Q: A leucine on a target helix lies at the heart of this site, surrounded by the binder's aromatic rings. The target is an Ig-like domain-containing protein from Bacteroidota, and the design is a 72-residue minibinder.

Target: MHTLPDTPAAAAFRRTISSPLKLRLFMLRSLPMAYLAGLRLREITPERAVITVPFKYLTQNPFRSIYFACLSMAAEMASGMLAMMHIQGQGRVSMLVVGLEAEFTKKAVGLIAFTSEDGPRIAQTIADSRASGEGRTVVCTSTGVDQAGDVVATFRITWSFRAK

Starting design: SLREAVEKGLKKAIEKGDIGAIFVAGVIIPDEDFLNQIRAYLENLEDPEKREELLEFFDAYFGGKLFFFFFN

This is the structural model for those sequences.
């Protein structure tokens, strides 16, 4: 079987964060910079997540494009939402970003959509950590695409998981 | 004062039925009085399915049990 099991806990998590009201209130309380930057969840499945970041006053840099830290936040959240989903109902699992690399290939203006498709690799890494009793890492790729369909940035985010 | 401003905002949000603004008031001033007012508003929603959903969310949200996040 090459498909991920979609557990009831993971499905419940997706239903909660797919509500714009609930997700924005969660951001307000727990990720206030994401709330202020206007990050939104466009899509989430067991395999992929899409997070958008808009160009606006609070996300601008001095060159009338999106500040790279705001791009980074959205890129990280795409794989982070997959990570949070796959730890649901798994007992105690810690997760931590331990590395970030980026390449910027086009000026980021307008609404940028960051996609991570690393759900299966994340789920496997968590399973490997549980089986070994050790921390395990995985490099997740988030690709930011503008409204014209052009890649503006590619992020490689190294997640560390420890199942206990 | 900030409290007076938030209290006026909460009453206006209740008048409009603006659920998001109602919750924001409780985030800004998370004391028992404001949270009780918010919960009372939700308890009086006419749609029983919406009422149950929002009360469950309210309790998780202000009770600190919404869901786990590890970004450190």

How should I read the comparisons?

A: Every structure and binding effect here is a model's prediction, not an experimental result. Each mutant is made from the running best and compared with it.

Q: What does Y61W do, in the binder's fourth helix?

A: It is predicted to bind far more weakly. Tyr61 rests against the target's Leu25 and Arg29, hydrogen-bonding to the Leu25 backbone through its hydroxyl and to Arg29 through its own backbone. The mutant cannot be placed reliably, perhaps because tryptophan is bulkier and lacks that hydroxyl.

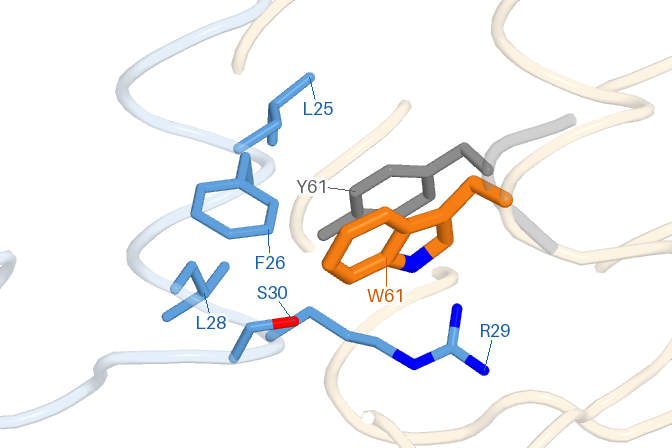
Y61W is overlaid on the earlier pose, with the old side chain gray, the new one orange, and target residues including Leu25 and Arg29 blue. In every panel, a dashed line is a polar contact in that particular model; the description keeps to bonds found in a majority of the models.

Q: And F23I, in the second helix?

A: Predicted affinity is much lower. Phe23 lies against the target's Leu25, and with isoleucine no dependable binding arrangement emerges. A shorter, branched side chain may not cover the leucine as the ring does.

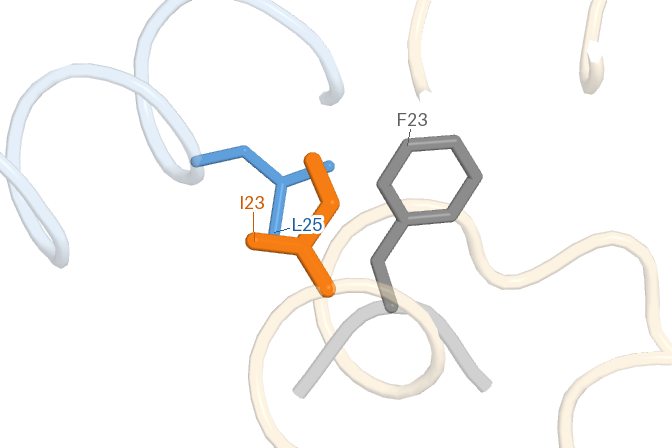
F23I is overlaid on the earlier pose beside target Leu25.

Q: What about G20E, in the same helix?

A: This is a large predicted gain, and the mutant becomes the running best. Glycine only grazes the target's Leu21 and Leu25. Glutamate reaches its Leu21, Arg24 and Tyr35, forming a salt bridge with the arginine and a hydrogen bond with the tyrosine. It appears to fill vacant space while pairing with the polar groups there.

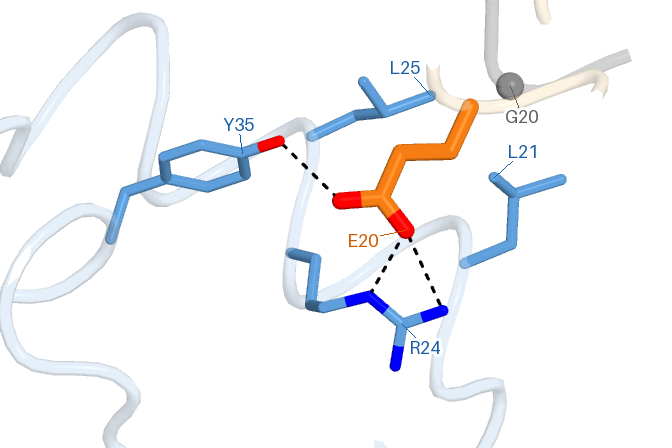
G20E is shown with target Leu21, Arg24, Leu25 and Tyr35.

Q: How does Y61L fare?

A: It is predicted to bind much worse, with no trustworthy placement. Leucine is hydrophobic, but it cannot make tyrosine's side-chain hydrogen bond to target Leu25 and probably covers less of target Arg29.

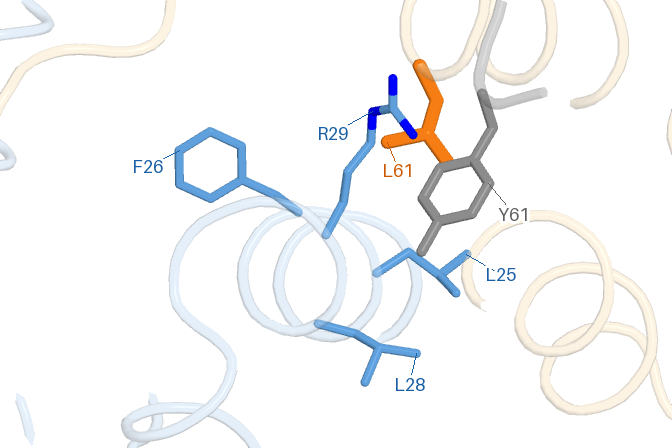
Y61L is shown with target Leu25, Phe26, Leu28 and Arg29.

Q: What happens with F57E in the fourth helix plus F70H in the tail loop?

A: Together they bring a large predicted loss. Phe57 contacts the target's Lys22 and Leu25, while glutamate keeps only Leu25. Phe70 leans on target Phe26, while histidine merely brushes target Gln88. The binder shifts, separating its Glu53 from target Lys22 and its Glu20 from target Leu21. Neither substitution can be blamed alone.

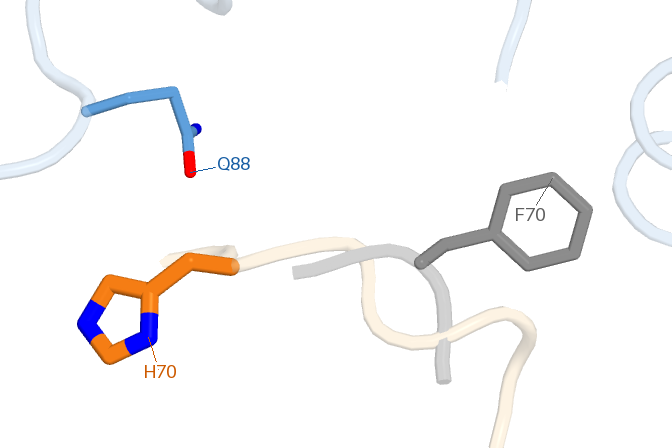
F70H is shown near target Gln88, with the old binder overlaid on the new pose.

Q: And E53D, in the fourth helix?

A: It is predicted to bind more tightly and joins G20E in the running best. The shorter aspartate keeps the salt bridge to target Lys22 but no longer packs against it. The binder shifts, its Phe67 gaining the target's Phe13 and Thr16 as its Phe70 leaves target Phe26. The benefit may come from this repositioning.

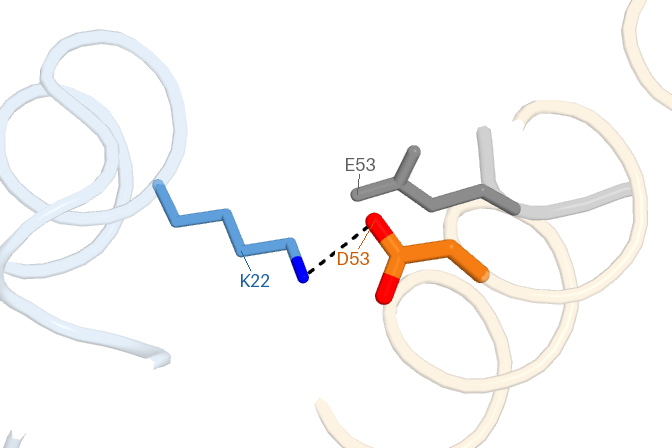
E53D is shown with target Lys22.

Q: What does F62V do, further along that helix?

A: It is predicted to be very harmful. Both side chains make only glancing contact with target Arg29, so the contacts do not explain the result.

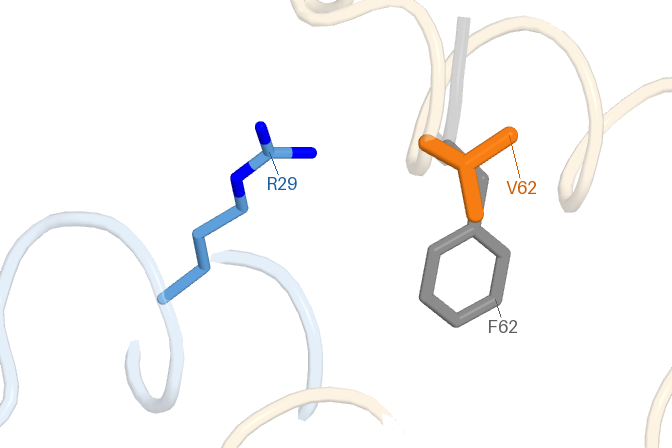
F62V is shown with target Arg29.

Q: What about Y61F with the tail substitution F69Y?

A: Predicted affinity is lower. Phe61 retains tyrosine's contacts except the hydrogen bond to target Leu25. Binder position 69 moves from the target's Met84 to its Thr16 and Lys22, hydrogen-bonding to the lysine. In the shifted complex, binder Leu66 and Phe70 gain contacts, but binder Phe67 leaves the target's Phe13 and Thr16. The new contacts apparently fail to compensate.

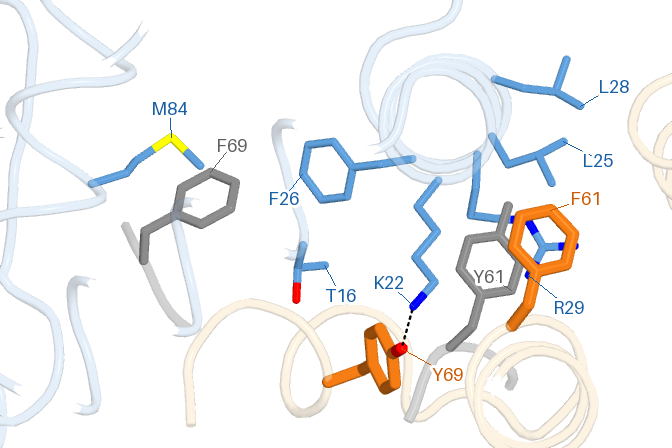
Y61F and F69Y are shown with target residues including Thr16, Lys22, Leu25, Arg29 and Met84.

Q: And E20D with F57D?

A: The pair is predicted to bind far more weakly, and its position on the target is uncertain. Asp20 may fall short of the target's Arg24 and Tyr35, while Asp57 puts a charge where a ring covers target Leu25. Either could contribute.

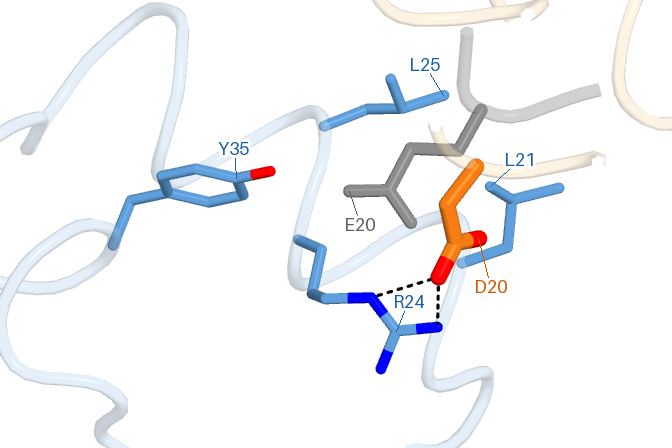
E20D is shown with target Leu21, Arg24, Leu25 and Tyr35.

Q: How do Y61D and the tail substitution F68S fare?

A: The predicted loss is large. Asp61 keeps only its backbone hydrogen bond to target Arg29. Phe68 skims the target's Ile87 and Gln88, whereas serine makes no lasting contact. As the binder moves, its Phe62 settles against target Arg29 and its Phe67 leaves target Thr16. Losing the tyrosine is a plausible cause, though it is not isolated here.

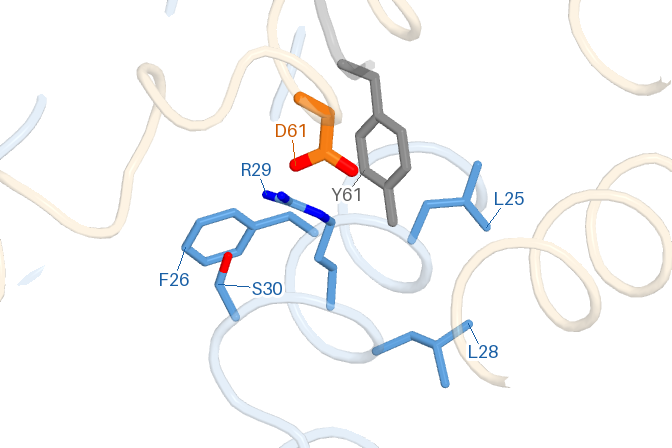
Y61D is shown with target residues including Leu25 and Arg29.

Q: What does F57T do?

A: Predicted affinity is far lower. Threonine still touches target Lys22 but loses target Leu25, probably for lack of reach. The binder shifts, and although its Phe70 and Phe71 find new contacts, its Glu20 loses target Leu21 and its Phe67 loses target Phe13.

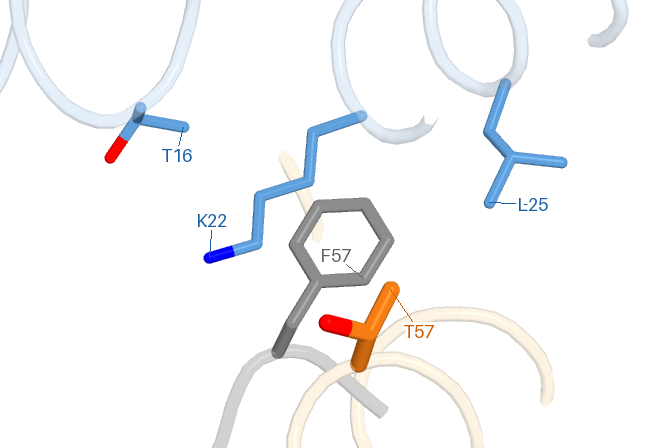
F57T is shown with target Thr16, Lys22 and Leu25.

Q: And Y61F by itself?

A: It is predicted to bind much worse. The ring still meets the target's Leu25 and Arg29, but the hydrogen bond to the Leu25 backbone disappears, and binder Phe67 slips off the target's Phe13 and Thr16. The hydroxyl therefore seems to help position the binder. The milder loss when F69Y is also present suggests that substitution partly compensates.

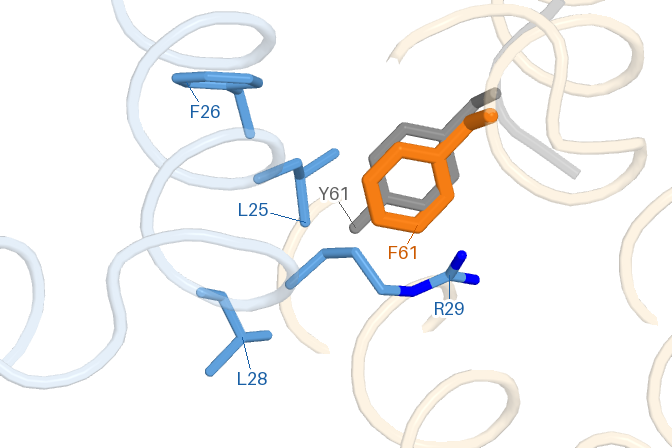
Y61F is shown with target Leu25, Phe26, Leu28 and Arg29.

Q: What about E20D with F57V?

A: The combination is predicted to be very harmful, and it yields no reliable complex. Valine is nonpolar but may be too small to span the target's Lys22 and Leu25 as phenylalanine does. The cost of shortening binder Glu20 cannot be separated out.

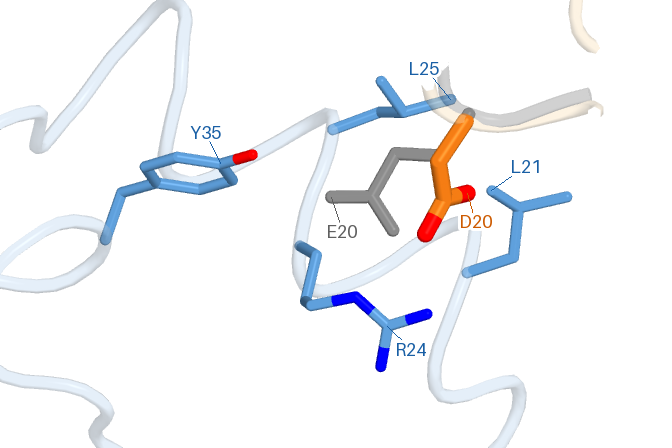
E20D is overlaid on the earlier pose with target Leu21, Arg24, Leu25 and Tyr35.

Q: And F57D alone?

A: It gives a large predicted loss. Aspartate gives up target Leu25 and scarcely reaches target Lys22, despite their opposite charges. The binder shifts, its Glu20 losing target Leu21 and its Phe67 losing the target's Phe13 and Thr16. This substitution could account for the result of E20D with F57D on its own.

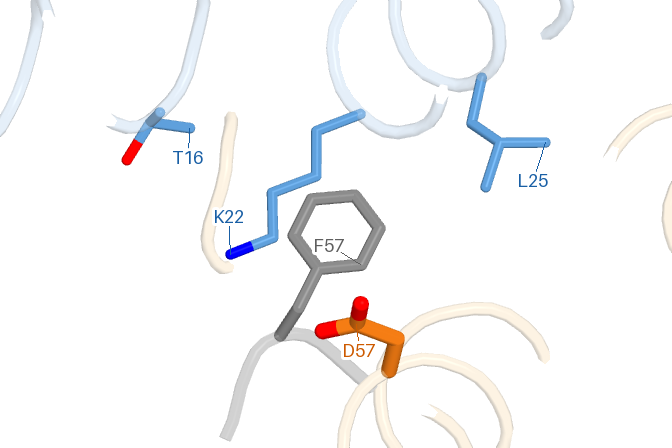
F57D is shown with target Thr16, Lys22 and Leu25.

Q: What happens with F68E and F70Q in the tail?

A: This mutant is predicted to bind better and becomes the running best. Glu68 replaces a faint touch on the target's Ile87 and Gln88 with a backbone hydrogen bond to Gln88. Gln70, like the phenylalanine it replaces, lies against target Ser94 and pairs backbone to backbone with Met95 in a target strand. Such bonds need no ring, which may be why polar residues suit, but neither substitution can take sole credit.

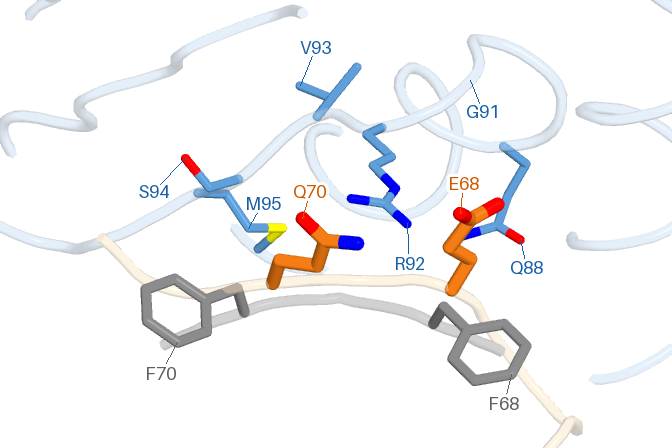
F68E and F70Q are shown with target residues including Gln88, Ser94 and Met95.

Q: And Y61D with F69Y?

A: Predicted affinity is much lower. Asp61 keeps its backbone hydrogen bond to target Arg29 and adds a salt bridge, but loses the ring's packing and the hydrogen bond to target Leu25. Tyr69 preserves contact with the target's Met84 and Met95. Binder Phe62 gains target Arg29, while binder Glu20 loses target Leu21. The salt bridge seems a poor exchange for tyrosine, although F69Y may contribute.

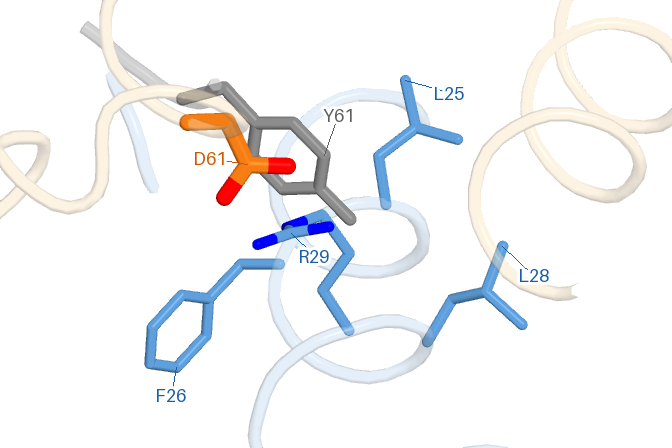
Y61D is shown with target Leu25, Phe26, Leu28 and Arg29.

Q: Which design is best overall?

A: The one carrying G20E, E53D, F68E and F70Q. It is predicted to bind far more tightly than the start, and its interface is modelled with confidence.

Final design: SLREAVEKGLKKAIEKGDIEAIFVAGVIIPDEDFLNQIRAYLENLEDPEKREDLLEFFDAYFGGKLFEFQFN

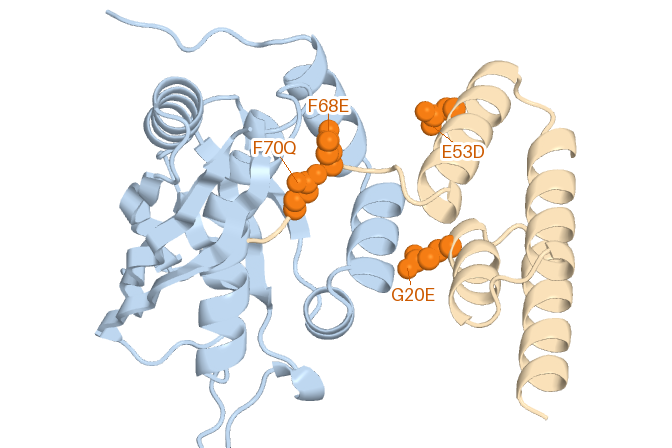
The final complex shows the target in pale blue and the binder in pale orange, with side chains that differ from the start as orange spheres.

Q: What does this target want from a binder?

A: The predictions favor aromatic rings around target Leu25, supplied by binder Phe23, Phe57 and Tyr61, with the tyrosine's hydroxyl bonded to the target backbone. They also favor acids facing basic residues: binder Glu20 at target Arg24 and neighboring Tyr35, and binder Asp53 at target Lys22.

In the favored tail, binder Leu66, Phe67, Phe69 and Phe71 cover a hydrophobic surface that includes the target's Phe13, Phe26, Met84 and Met95. Binder positions 68 and 70 can be polar and bond through their backbones.

The predictions argue against replacing the rings at binder positions 23, 57 and 62 with smaller side chains, or placing an acid at 57 or 61 just because a positive charge is near. At 61, even another aromatic residue is disfavored.